# Nanobody design against a cupin type-2 domain-containing protein

Target, a cupin type-2 domain-containing protein from Dothideomycetes: MSAATTDPSKQGVVRTILNRLPIPALPGWESRTVLLDYPPSTTAPPHTHPVSGVNYIIHGHVISQWENGEEEVYGPGEVFLDHAEKVHTVVRNPSETERLLVVVNYVIPVGVANVNFPE

Starting nanobody, numbered sequentially along the chain: QVQLQESGGGLVQAGGSLRLSCAASERSFSILSYGWFRQGPGKEREFAAAIIWEIGYTYYADSVKGRFTISRDNDKNTVYLQMNSLKPDDTAVYYCAASKGAYSSLFKNLDFWNYWGQGTQVTVSS

Computed backbone of the complex, before any changes:
Amino acid sequence: MSAATTDPSKQGVVRTILNRLPIPALPGWESRTVLLDYPPSTTAPPHTHPVSGVNYIIHGHVISQWENGEEEVYGPGEVFLDHAEKVHTVVRNPSETERLLVVVNYVIPVGVANVNFPE
Amino acid sequence: QVQLQESGGGLVQAGGSLRLSCAASERSFSILSYGWFRQGPGKEREFAAAIIWEIGYTYYADSVKGRFTISRDNDKNTVYLQMNSLKPDDTAVYYCAASKGAYSSLFKNLDFWNYWGQGTQVTVSS
């Protein structure tokens, strides 16, 4: 097997699960916290999420667009939401020099992937 | 804490150009965005242009798009507004503003902007 050969449009964003916490009142569900690391100039491929998520920007800026919506920019200390089952058509780090670091939390069924790529 | 000082206003004939400057008293990492607003005679203060300092992202009101250009100079802690093809309707007091946020959907909202300059008069004669 060759070294981690993935579609370049799907590479560059490093996802690290920071925590998974069972929710006693919701058996089969968990709170999942993920660190997202977008190197300079990185664009995530279009994707969907099965559940909504709350994103907090630790460092850098994100350019985000959902389906037919307006392009929006968020910076450090700001929050943007992932919308369940809508297409996140643009998610990119516009900086050529700085990383974009985001922490996101989902309440999500155990074992369900938090992103789906329609291609 | 940050103080903003506009300069470069004046009288100009229609079709002319003018460049406004906004000097910030200090570089503050808590300031993420700068903008220009204007208030014409008998009108409310309205958004003209904004820039997100770190990334150079710019946004313009429809009424000035294509004629005005916002830019910045890191070394001088200064934001500029280059105004071309000026019209009598551009006559206004122009205000520099600064914000601790970068959320571009709020640029037109006056409450988004935490700090304001004293303004500089631009008069465009017909």

Nothing was measured: every structure and every effect on binding here is a model's prediction.

## 1. S105D

What S105D did to predicted binding, relative to the starting baseline, was reduce it sharply. The CDR3 serine had hydrogen-bonded to target E72, whereas the variant had no reliable pose. A carboxylate placed beside that glutamate probably brought charge repulsion.

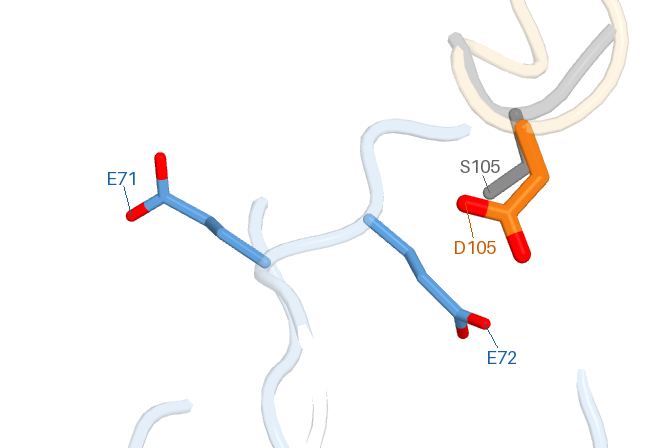
S105D near target E71 and E72, with the old side chain gray, the new one orange and target residues blue. These views use one predicted model apiece and draw its polar contacts as dashes; the text goes by what most predictions agree on, which may be fewer bonds.

## 2. A102L

Variant A102L was predicted to be strongly affinity-lowering. This CDR3 alanine had hydrogen-bonded to target E78 through its backbone, and with leucine the complex could not be modeled confidently. Such a close backbone approach may leave little room for a side chain.

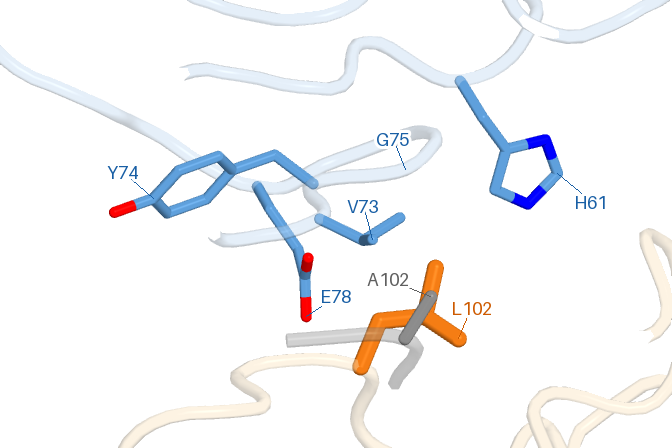
A102L near target H61, Y74, G75 and E78.

## 3. Y103M

Y103M, in CDR3, was computed to be favorable for binding and became the baseline. Tyrosine had packed against target E72 and Y74 and hydrogen-bonded to E72. Methionine lay against Y74 and E78 instead, keeping the backbone hydrogen bond to E78. Binder S105 also lost its bond to E72, so the flexible side chain's fit apparently outweighed these polar losses.

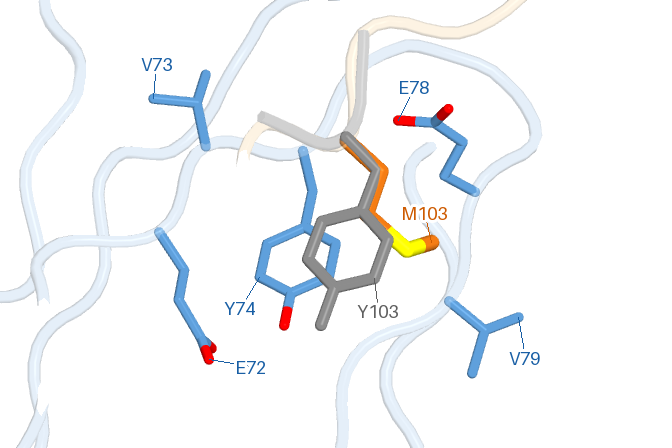
Y103M near target E72, Y74 and E78.

## 4. Y59S

In a word, the prediction for Y59S was neutral, and the baseline stood. The CDR2 tyrosine had only grazed target E70, and serine made no lasting contact. The ring seemed to contribute little here.

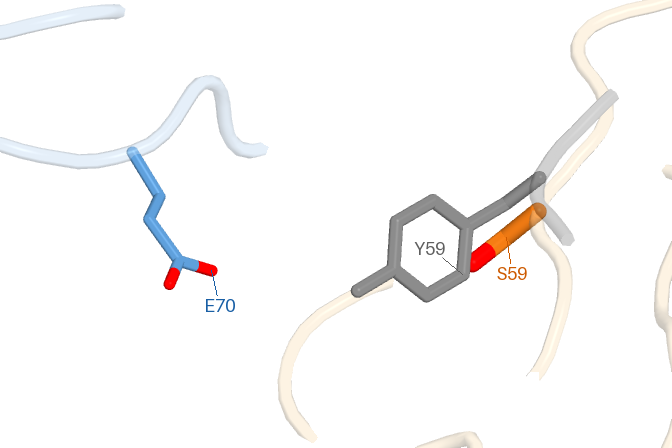
Y59S near target E70.

## 5. M103W

When M103W was modeled, the complex was destabilized, so methionine stayed. Tryptophan packed against target Y74, hydrogen-bonded to it and kept the backbone bond to E78, while binder S105 regained its bond to E72. Methionine's packing against E78 disappeared, however. As with tyrosine, extra hydrogen bonds did not appear to compensate for a rigid ring's fit.

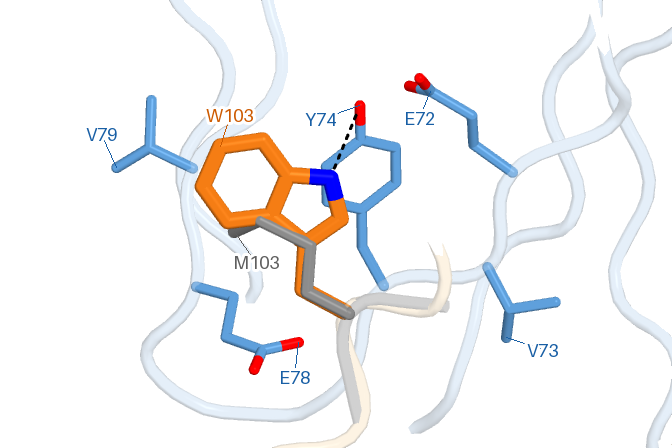
M103W near target E72, Y74 and E78.

## 6. I52L and E54K

Together, I52L and E54K greatly reduced predicted binding and were dropped. Both CDR2 residues had rested against target H61, with binder I52 also touching target V73. No credible pose remained, and the altered branching at 52 could not be separated from the charge reversal at 54.

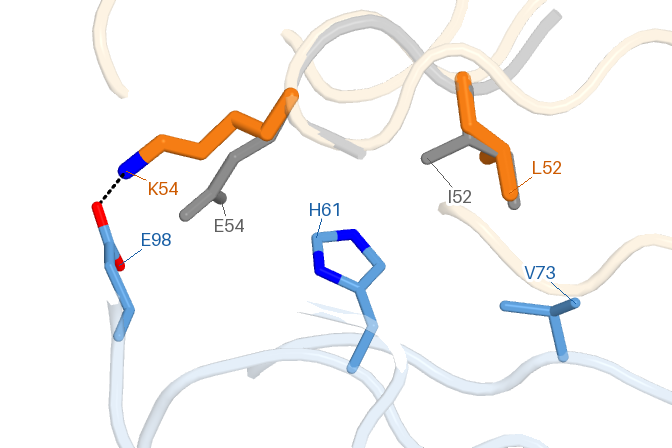
I52L and E54K near target H61, V73 and E98.

## 7. Y57W and S104R

The variant with Y57W and S104R was predicted to be affinity-lowering and was not kept. In CDR2, tryptophan retained tyrosine's packing against target V73 but lost the I63 contact and the E71 hydrogen bond. In CDR3, serine had packed against target V73 and hydrogen-bonded to its backbone. Arginine instead formed salt bridges with target E70 and E72 and bonded to the E71 backbone. This trial could not apportion the loss between the changes.

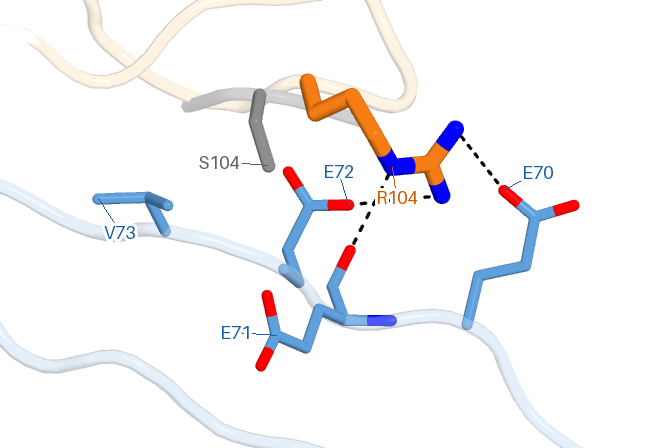
S104R near target E70, E71, E72 and V73.

## 8. I52F and Y57K

I52F with Y57K was computed to be very unfavorable for binding, and the baseline held. The original residues had covered target H61, I63 and V73, with binder Y57 also bonding to target E71. The variant yielded no trustworthy pose. Crowding at 52, loss of the ring at 57, or both could have been responsible.

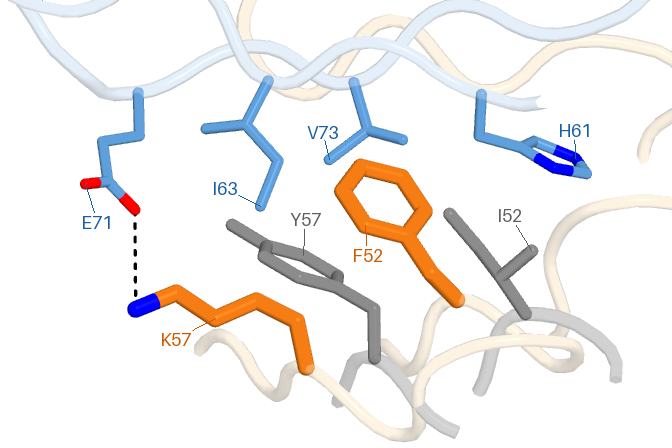
I52F and Y57K near target H61, I63, E71 and V73.

## 9. A102Y

The predicted verdict on A102Y was much worse, and alanine stayed. As with leucine, a pose with a backbone bond to target E78 gave way to no dependable pose at all. Aliphatic and aromatic replacements had now both fared badly, suggesting a size limit.

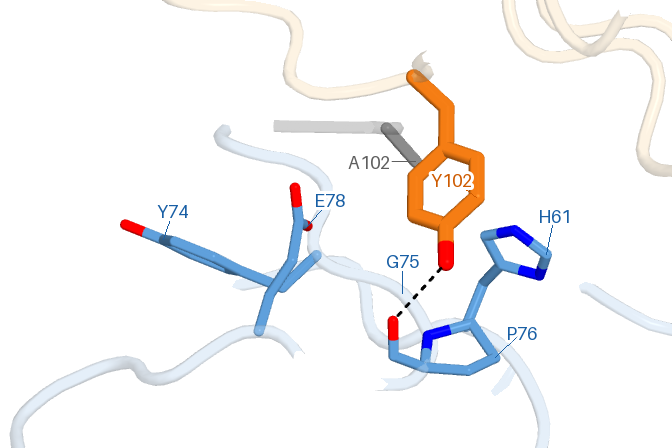
A102Y near target Y74, G75, P76 and E78.

## 10. G101R

When G101R was modeled, the complex was stabilized, and this became the baseline. The CDR3 glycine had scarcely reached target E78, whereas arginine formed a salt bridge with it. Binder M103 stopped packing against that glutamate, but the new charge pairing evidently mattered more.

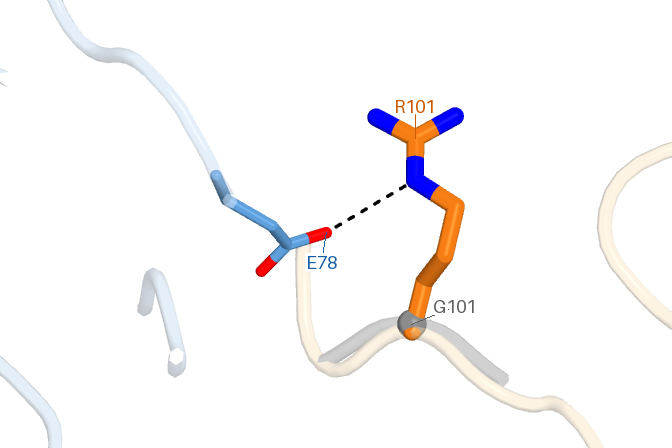
G101R near target E78.

## 11. I52T and Y59F

What I52T and Y59F did to predicted binding was reduce it substantially, so neither was kept. Threonine still packed against target V73. Binder Y59, which in this baseline hydrogen-bonded to target E70, became a phenylalanine lying against V73, and binder Y57 gained a bond to target R92. A more polar residue at 52 or the missing hydroxyl at 59 may have hurt, but the contacts did not explain so large a loss.

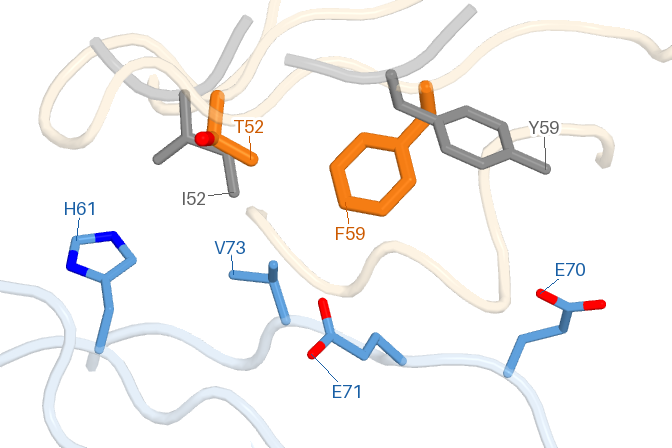
I52T and Y59F near target H61, E70 and V73.

## 12. I55P and R101S

The I55P and R101S variant was predicted to be severely affinity-lowering and was discarded. CDR2's I55 had packed against target H61 and P94, and binder R101 had paired with target E78. No convincing pose emerged. Serine gave up the charge and proline may have distorted the loop, though neither effect was isolated.

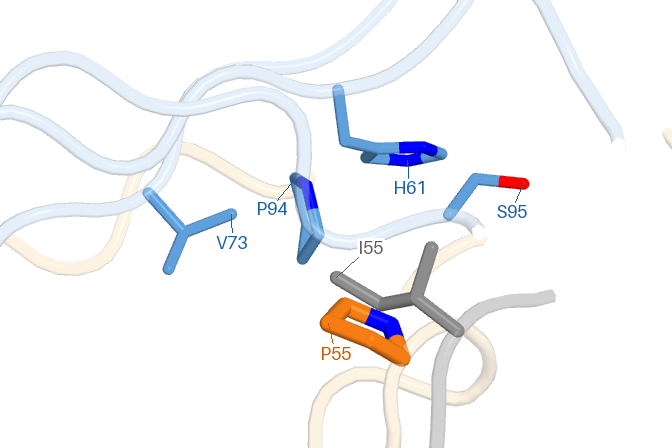
I55P near target H61, V73 and P94.

## 13. S104Y

S104Y was computed to be highly unfavorable for binding, so serine remained. Its packing and hydrogen bonds had held CDR3 against the target strand at V73, and the tyrosine variant could not be placed reliably. Since arginine had still given a pose, rigid, uncharged bulk seemed a likelier problem than length.

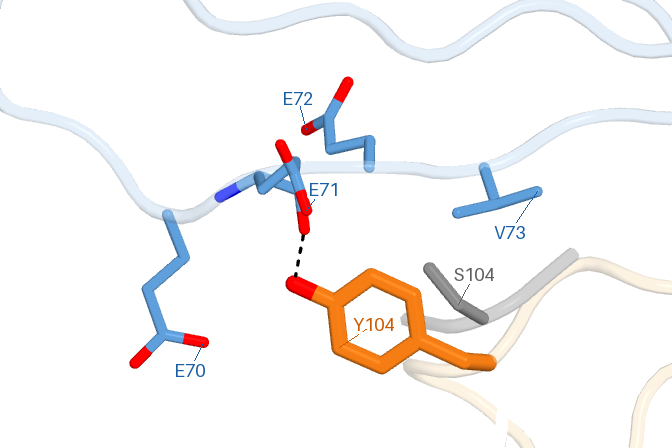
S104Y near target E70, E71, E72 and V73.

## 14. I52A and I55Y

Summed up briefly, I52A with I55Y was predicted to be far worse, leaving the baseline unchanged. Binder I52 had packed against target V73, and I55 against target H61 and P94. The variant's pose was uncertain. Shrinking one side chain while enlarging the other may have spoiled CDR2's fit, but either alone might have sufficed.

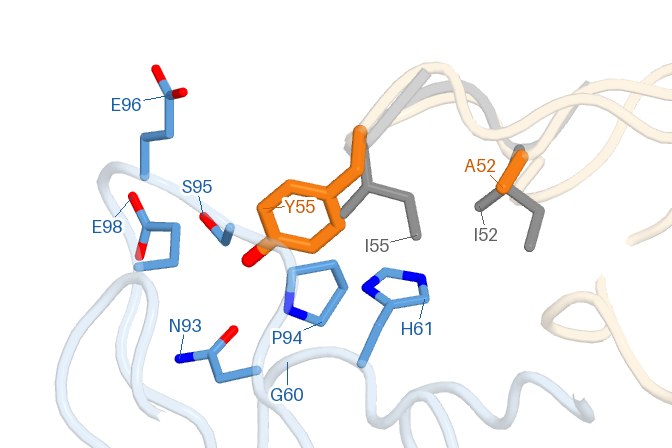
I52A and I55Y, laid onto the baseline's pose, near target H61, P94 and S95.

## 15. I52V and S104R

When I52V and S104R were modeled together, the complex was stabilized, and both entered the baseline. Valine only brushed target H61 and V73, where isoleucine had packed against V73. Arginine traded serine's V73 contacts for a salt bridge with target E70, a hydrogen bond to the E71 backbone and a bond from its own backbone to E72.

Elsewhere, CDR1's L32 settled against target G75 and P76, binder R101 added packing against target E78, and binder S105 lost packing against target E72. Charge complementarity was a plausible reason for the gain, although neither change was tried alone.

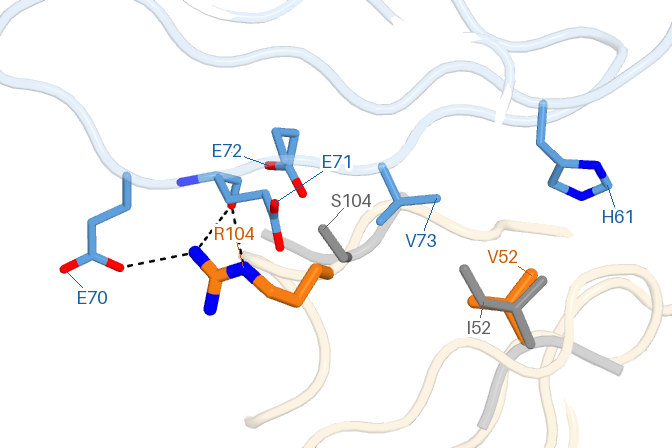
I52V and S104R near target H61, E70, E71, E72 and V73.

## 16. Y57W

On its own, Y57W reduced predicted binding, and tyrosine was retained. Tryptophan again kept contact with target V73 while losing the I63 packing and E71 hydrogen bond. A new salt bridge from binder R104 to target E72 did not make up the difference. This suggested that Y57W could also account for the loss in trial 7.

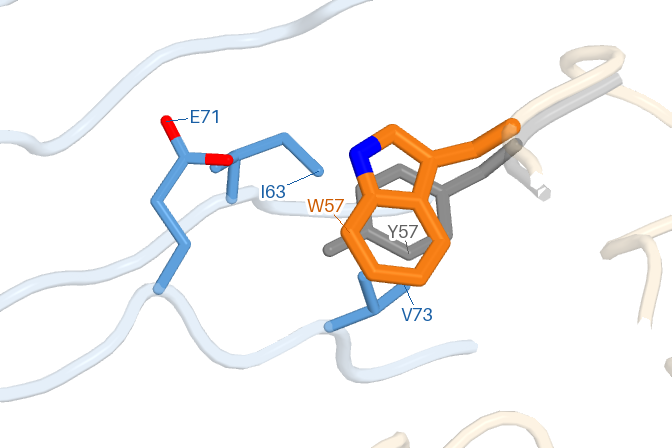
Y57W near target I63, E71 and V73.

## 17. K100R

Variant K100R was predicted to be affinity-preserving and was not adopted. Neither side chain at this CDR3 position made sustained contact with the target, so exchanging one positive residue for another probably had little to act on.

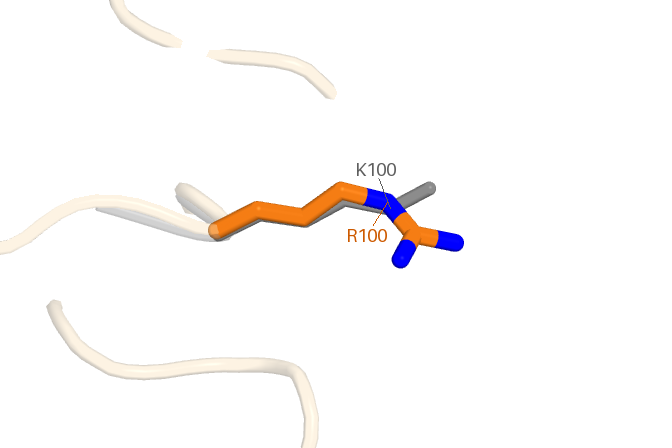
K100R, with no target residue close enough to be drawn.

## 18. V52P

V52P was computed to be markedly unfavorable for binding, and valine stayed. It had touched target H61 and V73 only lightly, yet proline left no well-defined pose. Those slight contacts hardly explained the result; proline, with its constrained backbone and missing amide hydrogen, may have reshaped CDR2.

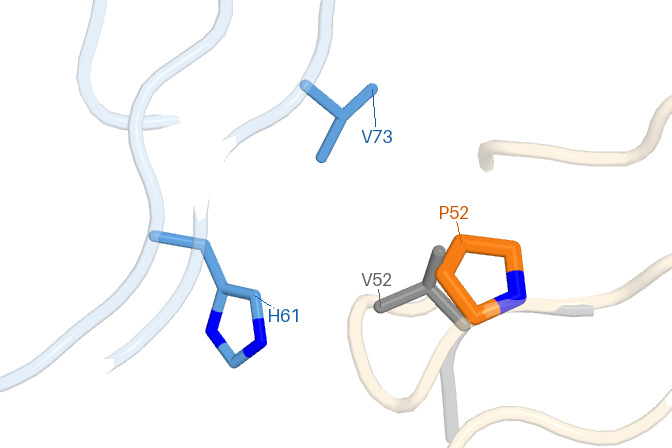
V52P, laid onto the baseline's pose, near target H61 and V73.

## The best design and what the target wants

The best design came from trial 15 and carried I52V, G101R, Y103M and S104R. It was predicted to bind far better than the start, with moderate confidence in the modeled interface.

Final nanobody: QVQLQESGGGLVQAGGSLRLSCAASERSFSILSYGWFRQGPGKEREFAAAIVWEIGYTYYADSVKGRFTISRDNDKNTVYLQMNSLKPDDTAVYYCAASKRAMRSLFKNLDFWNYWGQGTQVTVSS

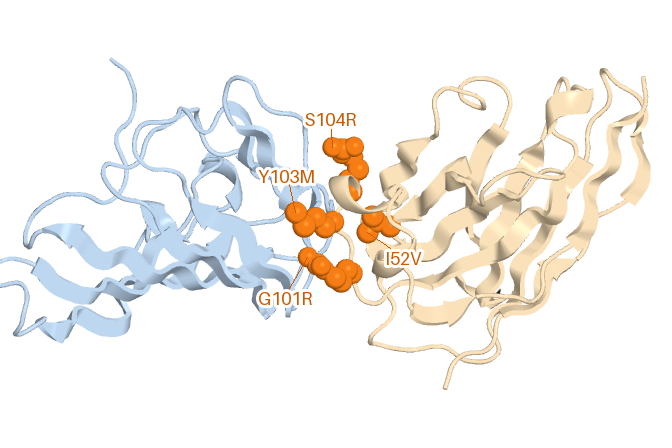
The whole final complex, with the target pale blue, the binder pale orange and side chains that differ from the start as orange spheres.

The predictions favored a CDR3 that met the target's glutamates with positive charge and backbone hydrogen bonds. Arginine at binder 101, paired with target E78, helped by itself; arginine at 104, reaching target E70, helped in combination with V52. Between them, the preference was for a small alanine at 102 and a flexible methionine at 103 against target Y74, both bonding to E78 through their backbones. Serine suited 105, beside target E72.

In CDR2, the predictions favored tyrosine at 57, packing against target I63 and V73 and bonding to E71. Position 52 appeared to prefer a beta-branched hydrophobic residue, valine or isoleucine, though most alternatives came with a second change. Binder E54 and I55 against target H61, I55 against P94, and L32 against G75 and P76 completed the interface, but none was varied alone. Y59S and K100R made little predicted difference.

The predictions argued against aspartate at binder 105, bulk at 102, aromatic rings at 103, tyrosine at 104, tryptophan at 57 and proline at 52.